How does a small helical protein hold a surface that is greasy and charged at once? The site offers broad, flat tryptophans, which favor apolar or aromatic partners, but acidic side chains sit among them with a few arginines close by. A binder has to cover the rings without burying a charge unpaired or setting like charges together.

The target is a barstar (barnase inhibitor) domain-containing protein from Microbacterium; barstar is the classic inhibitor of the ribonuclease barnase. The binder is an 82-residue minibinder built from helices. Every structure and every ranking below was computed, and nothing was tested at the bench, so real binding remains unknown.

Target sequence: MSERQRRIWKSGVGGSRSRSGGVTSLAEPVHEGAGTAFVTLAGQRKEVAKARWNWNTELGLAVRVVRGRKMRVLAGVFNEFAAALQFPTYFGENKAAFDECIREADEFSRDAGLVVLLTEPDQILADEPVESLSWLIWTLEAAAVEWGMPIALGEWWDRPALPFHVVLAGDDPTIADSTSRWEAAGLSRPGTVDATGEISSL

Starting binder sequence: MLSKSKFRRWYVQVKIIQKYLGDPNYEEKAKEHFEKMRKNEDFDEEDLEVLKFFKEKHGDKLDEEVIDLLIELVEEKLKENQ

Folding the sequences together gives this model.
Amino acid sequence: MSERQRRIWKSGVGGSRSRSGGVTSLAEPVHEGAGTAFVTLAGQRKEVAKARWNWNTELGLAVRVVRGRKMRVLAGVFNEFAAALQFPTYFGENKAAFDECIREADEFSRDAGLVVLLTEPDQILADEPVESLSWLIWTLEAAAVEWGMPIALGEWWDRPALPFHVVLAGDDPTIADSTSRWEAAGLSRPGTVDATGEISSL
Amino acid sequence: MLSKSKFRRWYVQVKIIQKYLGDPNYEEKAKEHFEKMRKNEDFDEEDLEVLKFFKEKHGDKLDEEVIDLLIELVEEKLKENQ
């Protein structure tokens, strides 16, 4: 057996079925190559509020709302996320600091996972070049994959896998407009989610 | 002092790149992934310390070929910043 083949064998293929497939619930960790962390929820305000309630009470998920009308430019993204996810007071309000803070899962260790609920997603970074939205998409997807990979090396910095999903919520025209613009910025076509937290992927 | 977040990030990146092992285009795919990392982050000497820690302490669980490539790429980047 070559050293390369031996190392592939040791890369952690233990015990689980090898299934290249989508995540089917907000309560499941996101895996690299399994799909996107992003899903859509089509509904009016009451329907979105009910879904948020069910995800928290039935699945134990932390649900944090960020408002698209406040996030038309990068500074708004930094402020909304820092408030909703309670970034540390020394948060530097730049892309690198945002990337560092969004990857931190330890504050949610007593929850079953995190949902970042984006309302008015058609407005997010709408006053910025498309590259800003591409950055946001890539950064949130990378964070979700990082959160979803358990670390069990016996080190003090070990942690379990935690789900991290981003839900674009709004009525049908808002979702259609948002999906079109976000796909142009690099988002893979998102699946849909319902009030039970079940995800229907492409 | 090496931060928890740097250990976790490099662990995740090594594991992702290890999925390319066995592909005839492994090195090209690994370098493409590394360039995506660089878009949002400057590297420093702590990144090398983390990668060397993984090579020395966890070489039975993480692939040394991947770690060595990443060390080379980070060293190359650090020289560009000098």

In each round, edits are made to the current lead, which at first is the starting binder. An edited design replaces it only by ranking higher.

Q: The first round makes Phe7Trp + Arg8Asp, both in the binder's helix 1. Phe7 lies against target Trp156 and Trp157. Arg8 forms salt bridges with target Glu104 and Asp106, covers Ile151 and Trp157, and hydrogen-bonds to the backbone of Trp157 and Asp158. What happens?

A: The pair ranks far lower, and the current lead stays. The model finds no reliable placement for it, so new contacts can't be read. A likely factor is that Asp8 puts a negative charge where the target is already acidic, though Phe7Trp can't be cleared of blame.

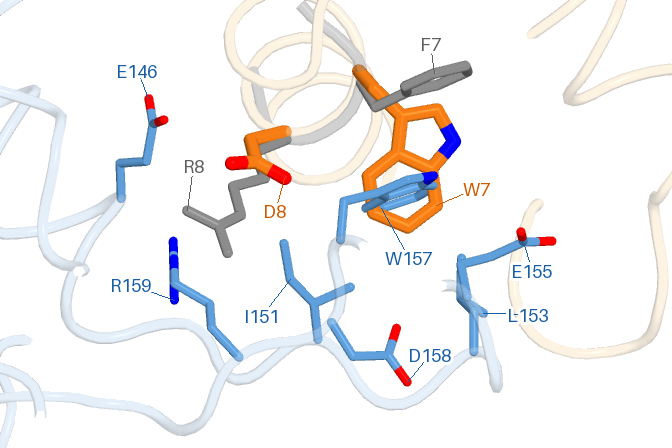
Close-up of Phe7Trp and Arg8Asp laid onto the earlier design's pose, near target Ile151, Trp157 and Asp158, with old side chains gray, new ones orange and target residues blue. Here and below, any dashes link polar atoms that lie close in one sampled model; the description keeps to bonds found in a majority of the models.

Q: Next comes Lys4Glu + Glu64Phe. Lys4, on helix 1, pairs with target Asp106 and rests on Trp156 and Trp157. Glu64, on helix 4, has no steady contact with the target. Does the swap help?

A: It comes out behind in the prediction, and the lead is unchanged. Glu4 now sits near Glu104 and Asp106 and keeps only Trp156, while Phe64 touches nothing steadily. Repulsion between like charges at position 4 probably explains the drop.

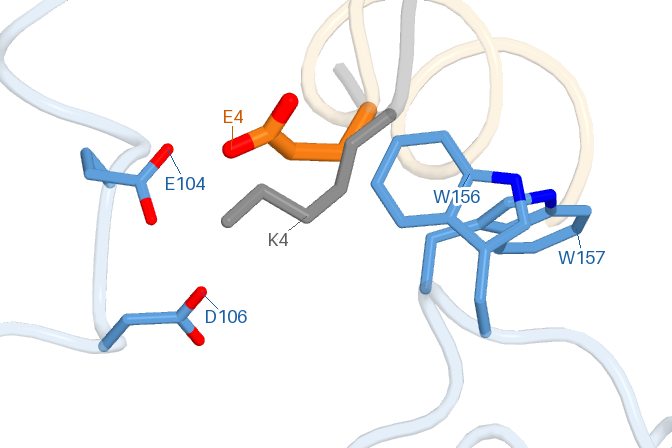
Close-up of Lys4Glu with target Glu104, Asp106, Trp156 and Trp157.

Q: This round tries Lys4Met + Arg8Val, replacing two basic residues of helix 1 with apolar ones. The old side chains pair with the acids Glu104 and Asp106 and also cover Trp157. Can greasy contact alone serve here?

A: Predicted affinity falls sharply, so the edits are dropped. Again no dependable pose emerges, and the new contacts stay unknown. Losing both positive charges beside two acids may be the cause, but the round can't separate one edit from the other.

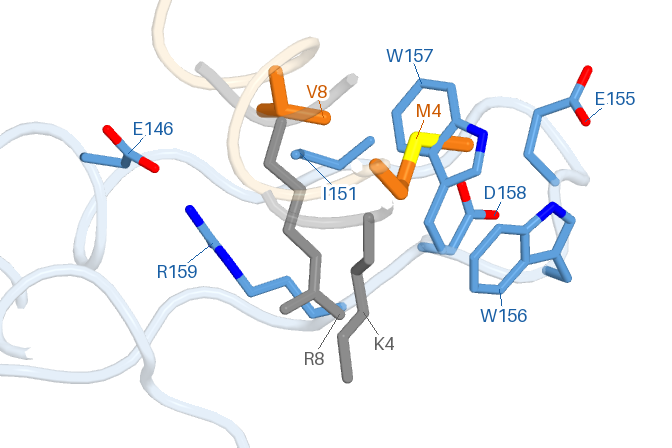
Close-up of Lys4Met and Arg8Val laid onto the earlier design's pose, near target Ile151, Trp156, Trp157 and Asp158.

Q: Now Ile17Val + Asn40Phe. Ile17, on helix 1, has no steady target contact. Asn40, on helix 2, hydrogen-bonds to target Trp135 and lies against Trp138. What does the change do?

A: The design ranks higher and becomes the current lead. Phe40 covers Ser134, Trp135 and Trp138, and Val17 still touches nothing steadily. The pose also shifts, and binder Glu41 gains a salt bridge with Arg103 and a hydrogen bond to Trp138. An aromatic ring plausibly suits this tryptophan-rich patch better than a small polar group.

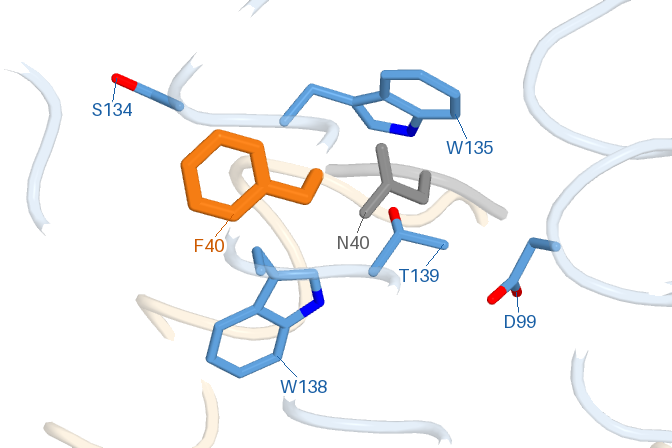
Close-up of Asn40Phe with target Ser134, Trp135 and Trp138.

Q: Two more helix 1 positions change: Val12Leu + Tyr20Phe. Val12 touches target Glu146 and Met149, and Tyr20 only grazes Glu32. Is a slightly larger apolar residue at 12 useful?

A: The variant ranks lower, and the lead holds. Leu12 keeps both contacts and adds Val145, but Phe20 loses Glu32, and binder Lys61 no longer reaches Leu153. These modest changes don't clearly explain the result.

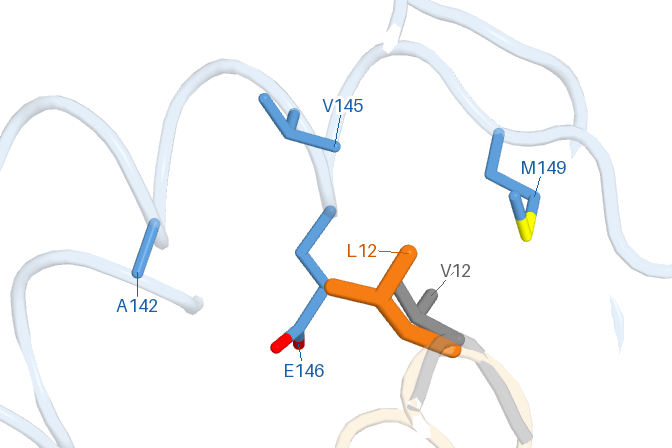
Close-up of Val12Leu with target Val145, Glu146 and Met149.

Q: Consider Lys4Leu + His58Phe. Lys4 pairs with target Asp106 and lies along Glu104, Trp156 and Trp157. His58, on helix 3, touches Leu153 and Glu155 and hydrogen-bonds to the latter. What becomes of the ranking?

A: It barely moves, so the lead is kept. Leu4 still covers both tryptophans without the salt bridge, and Phe58 adds Trp157 to its neighbors. Elsewhere, contacts are both won and lost. Apolar contact may be making up for the missing polar ones.

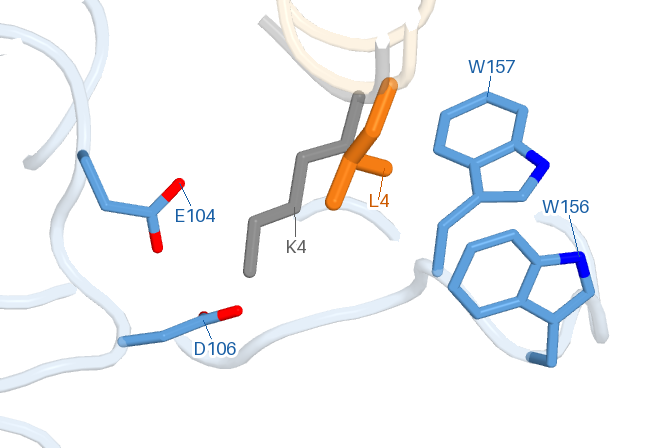
Close-up of Lys4Leu with target Glu104, Asp106, Trp156 and Trp157.

Q: This round pairs Tyr11Phe + Phe40Val. Tyr11, on helix 1, covers target Met149, Ile151 and Leu153; Phe40 covers Ser134, Trp135 and Trp138. How does the pair fare?

A: It comes out behind in the prediction and is set aside. Phe11 retains all three neighbors, whereas Val40 makes only glancing contact with Ala96, Trp135 and Trp138, and Glu41 loses its hydrogen bond to Trp138. The contacts point to position 40, where valine is probably too small to cover the rings.

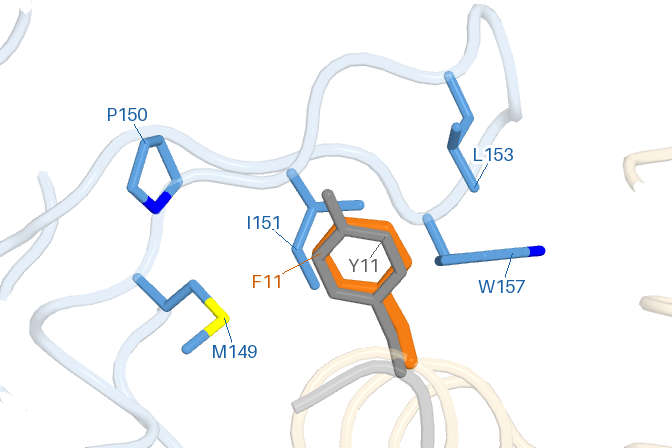
Close-up of Tyr11Phe with target Met149, Ile151 and Leu153.

Q: Lys36Pro + Lys57Asp comes next. Lys36, on helix 2, leans on target Trp138. Lys57, on helix 3, has no steady contact. Do these positions matter?

A: The prediction shows next to no difference, and the lead stays put. Pro36 still lies against Trp138, and Asp57 touches nothing steadily. Around them, Glu41 trades its hydrogen bond to Trp138 for packing, and Phe53 lets go of Glu155. With the direct contacts intact, a flat result is unsurprising.

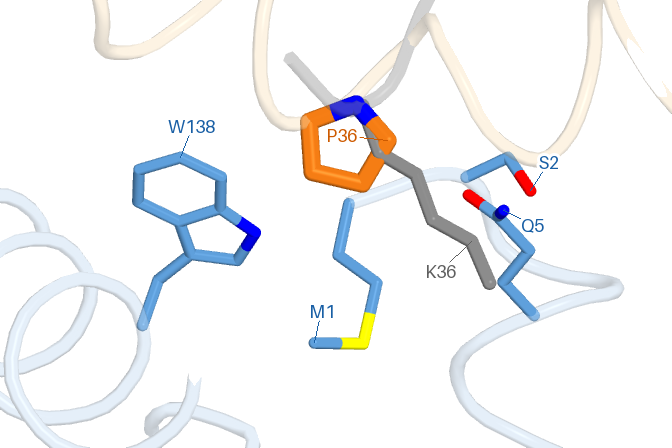
Close-up of Lys36Pro with target Trp138 and nearby Met1, Ser2 and Gln5.

Q: Back on helix 1, the edits are Arg8Thr + Lys15Arg. Arg8 covers target Ile151, Trp157 and Arg159 and hydrogen-bonds to the backbone of Trp157 and Asp158. Lys15 rests on Met149. What is the effect?

A: Predicted affinity holds about level, which is not enough to take the lead. The pose shifts: Thr8 keeps Ile151 and hydrogen-bonds to Glu146, and Arg15 stays on Met149. Thr8 gives up much of arginine's reach, but its new hydrogen bond, and its distance from the like charge of Arg159, may compensate.

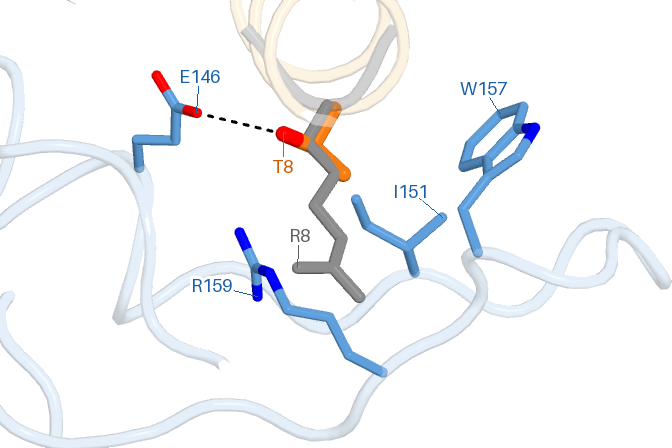
Close-up of Arg8Thr with the old binder laid onto the new pose, near target Glu146, Ile151, Trp157 and Arg159.

Q: The same two positions change differently: Arg8His + Lys15Met. The old contacts are as before, Arg8 on Ile151, Trp157, Arg159 and the nearby backbone, Lys15 on Met149. Does histidine do the job?

A: This variant ranks far lower, and the lead survives. His8 keeps its three neighbors and the hydrogen bond to the backbone of Trp157 but loses the one to Asp158. Met15 has no steady contact, and the pose shifts. So large a fall isn't explained by these contacts, nor can it be pinned on either edit.

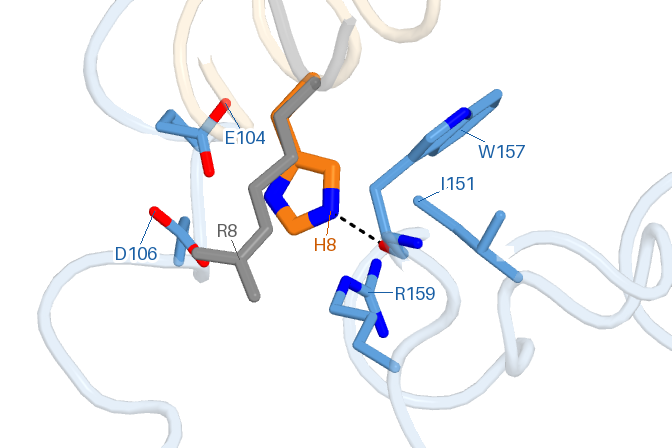
Close-up of Arg8His with the old binder laid onto the new pose, near target Glu104, Asp106, Ile151, Trp157 and Arg159.

Q: Try Tyr26Phe + Glu41Val. Tyr26, on helix 2, has no steady target contact. Glu41, in the loop after that helix, has a salt bridge with target Arg103 and a hydrogen bond to Trp138, but sits close to acidic Asp99. Is the charge worth keeping?

A: The edited design comes out ahead in the prediction and takes over as the current lead. Val41 lies against Trp138, and Phe26 still makes no steady contact. Binder Ser5 now hydrogen-bonds to Arg103 through both backbone and side chain, while Lys36 leaves Trp138. Removing a negative charge near Asp99 is a plausible benefit.

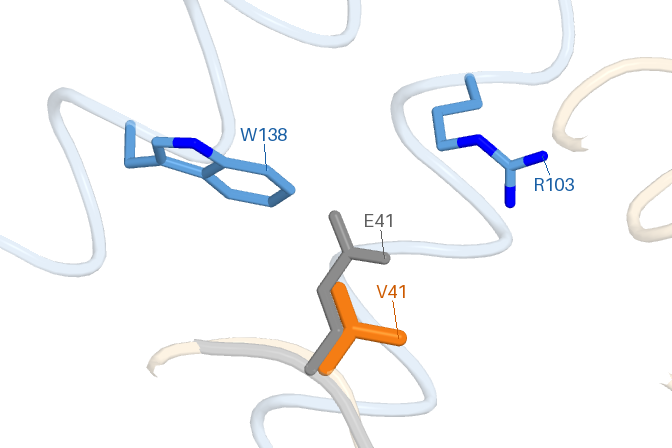
Close-up of Glu41Val with target Arg103 and Trp138.

Q: Lys4Leu returns on the new lead, this time with Phe53Val. Lys4 now pairs with both target acids, Glu104 and Asp106, and covers Trp156 and Trp157. Phe53, on helix 3, touches Glu155. What follows?

A: Little changes in the ranking, and the lead remains. Leu4 keeps the two tryptophans, and Val53 loses its contact. Lys61 gains a hydrogen bond to the backbone of Leu153, Leu62 reaches that same residue, and Tyr11 drops Met149. Leucine's apolar contact may again offset the lost charge pairing.

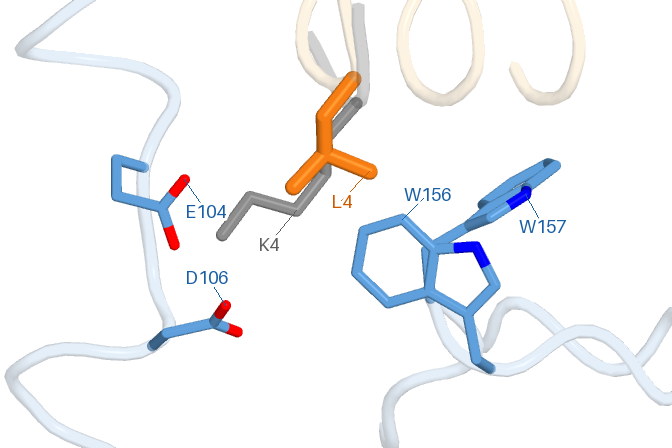
Close-up of Lys4Leu in the newer lead with target Glu104, Asp106, Trp156 and Trp157.

Q: Helix 1 takes Phe7Ile + Ile16His. In the current lead Phe7 rests on target Trp157, and Ile16 lies against Glu32. What does the model make of it?

A: Predicted affinity falls steeply, and the pair is rejected. Ile7 keeps Trp157, and His16 even adds a hydrogen bond to Glu32. Yet the pose shifts, and Lys4, Arg8 and Tyr11 each lose a neighbor. That loosening may contribute, but the culprit isn't isolated.

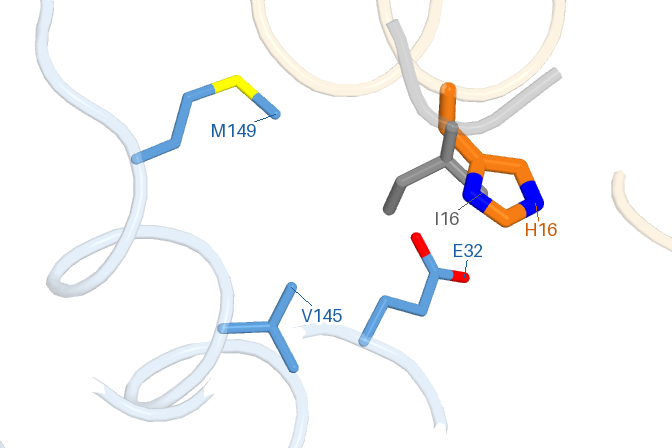
Close-up of Ile16His with target Glu32, Val145 and Met149.

Q: Ile16His appears again, now beside Met37Tyr. Ile16 touches target Glu32, and Met37, on helix 2, touches Trp138. Does a different partner change the picture?

A: No: the design ranks far lower again, and the lead is untouched. His16 forms the same hydrogen bond to Glu32, and Tyr37 stays on Trp138; only Lys4's contact with Trp157 goes. The contacts don't account for the drop, but the repeat makes Ile16His the likelier suspect.

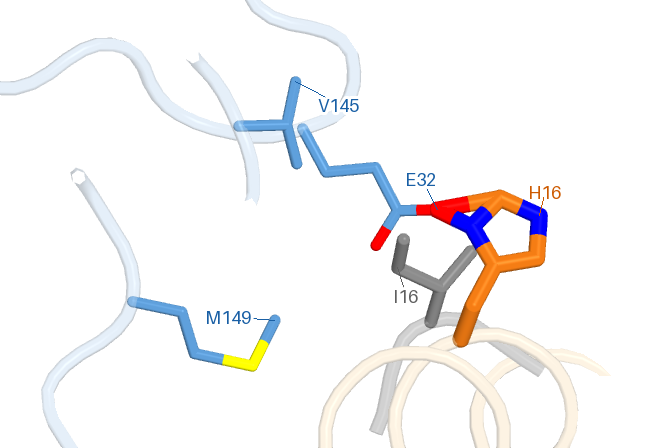
Close-up of Ile16His, made alongside Met37Tyr, with target Glu32, Val145 and Met149.

Q: Now Phe7Gln + Met37Leu. Phe7 lies on target Trp157, and Met37 on Trp138. Must position 7 be aromatic?

A: Apparently not, since the ranking is about even; the lead stays. Gln7 and Leu37 keep their tryptophans. The pose shifts, Tyr11 gains Ala152, including a hydrogen bond to its backbone, and Lys4 and Arg8 give up some contacts. The new contacts from Tyr11 may balance those losses.

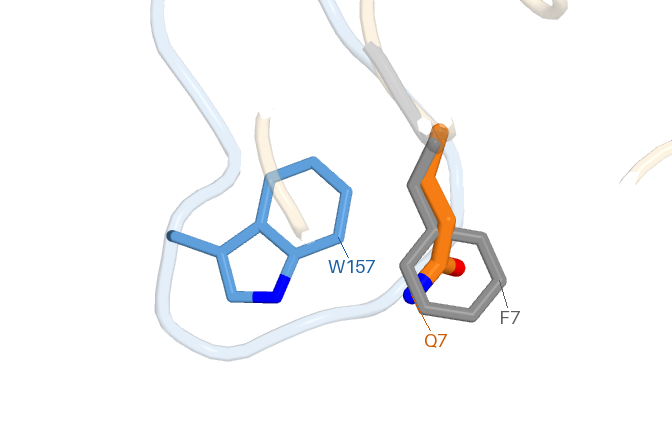
Close-up of Phe7Gln with the old binder laid onto the new pose, near target Trp157.

Q: Finally, Lys19Glu + Phe40Leu. Lys19, on helix 1, has a salt bridge with target Glu32. Phe40 covers Ser134, Trp135 and Trp138. What does the pair do?

A: It ranks lower, so the lead stands. Glu19 has no steady contact, and Leu40 keeps Trp138 and meets Thr139 but loses Ser134 and Trp135. Met37 and Val41 also leave Trp138. Both a lost charge pair and a less complete cover over the tryptophans could contribute.

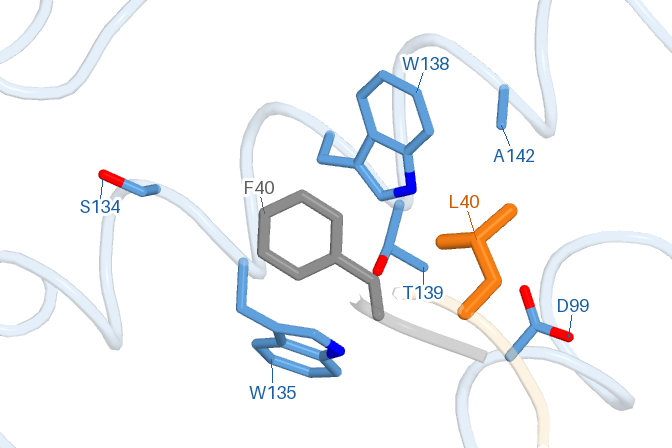
Close-up of Phe40Leu with target Ser134, Trp135, Trp138 and Thr139.

The overall best is therefore the design carrying Ile17Val, Tyr26Phe, Asn40Phe and Glu41Val, which ranks far higher than the starting binder.

Final binder sequence: MLSKSKFRRWYVQVKIVQKYLGDPNFEEKAKEHFEKMRKFVDFDEEDLEVLKFFKEKHGDKLDEEVIDLLIELVEEKLKENQ

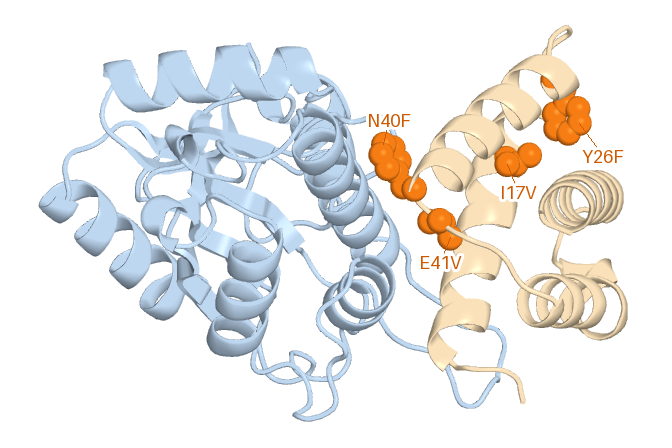
The whole final complex, with the target pale blue, the binder pale orange and the side chains that differ from the start shown as orange spheres.

Q: What does this target want from a binder?

A: The predictions favor a helix 1 that meets the acids with positive charge and the rings with apolar surface. At position 4, lysine does both; leucine holds level in two pairings, while glutamate is best avoided. At position 8, arginine is the safest choice: aspartate, valine and histidine all appear in pairs that fall far, though threonine holds level in one. Lys19 matches Glu32, but its value was tested only alongside another edit.

Around Trp135 and Trp138, the predictions favor phenylalanine at 40; asparagine, valine and leucine there all belong to lower-ranked designs, each with a second edit in play. Next to it, apolar valine at 41 looks better than glutamate near Asp99. Isoleucine at 16 is worth keeping, since histidine accompanies two large drops despite gaining a hydrogen bond.

Other positions look more forgiving. Glutamine at 7, leucine at 37 and proline at 36 all keep their tryptophan contacts and roughly hold the ranking. The broad lesson is to cover the tryptophans fully, keep negative charge away from the target's acids, and not count on one added contact to improve a design.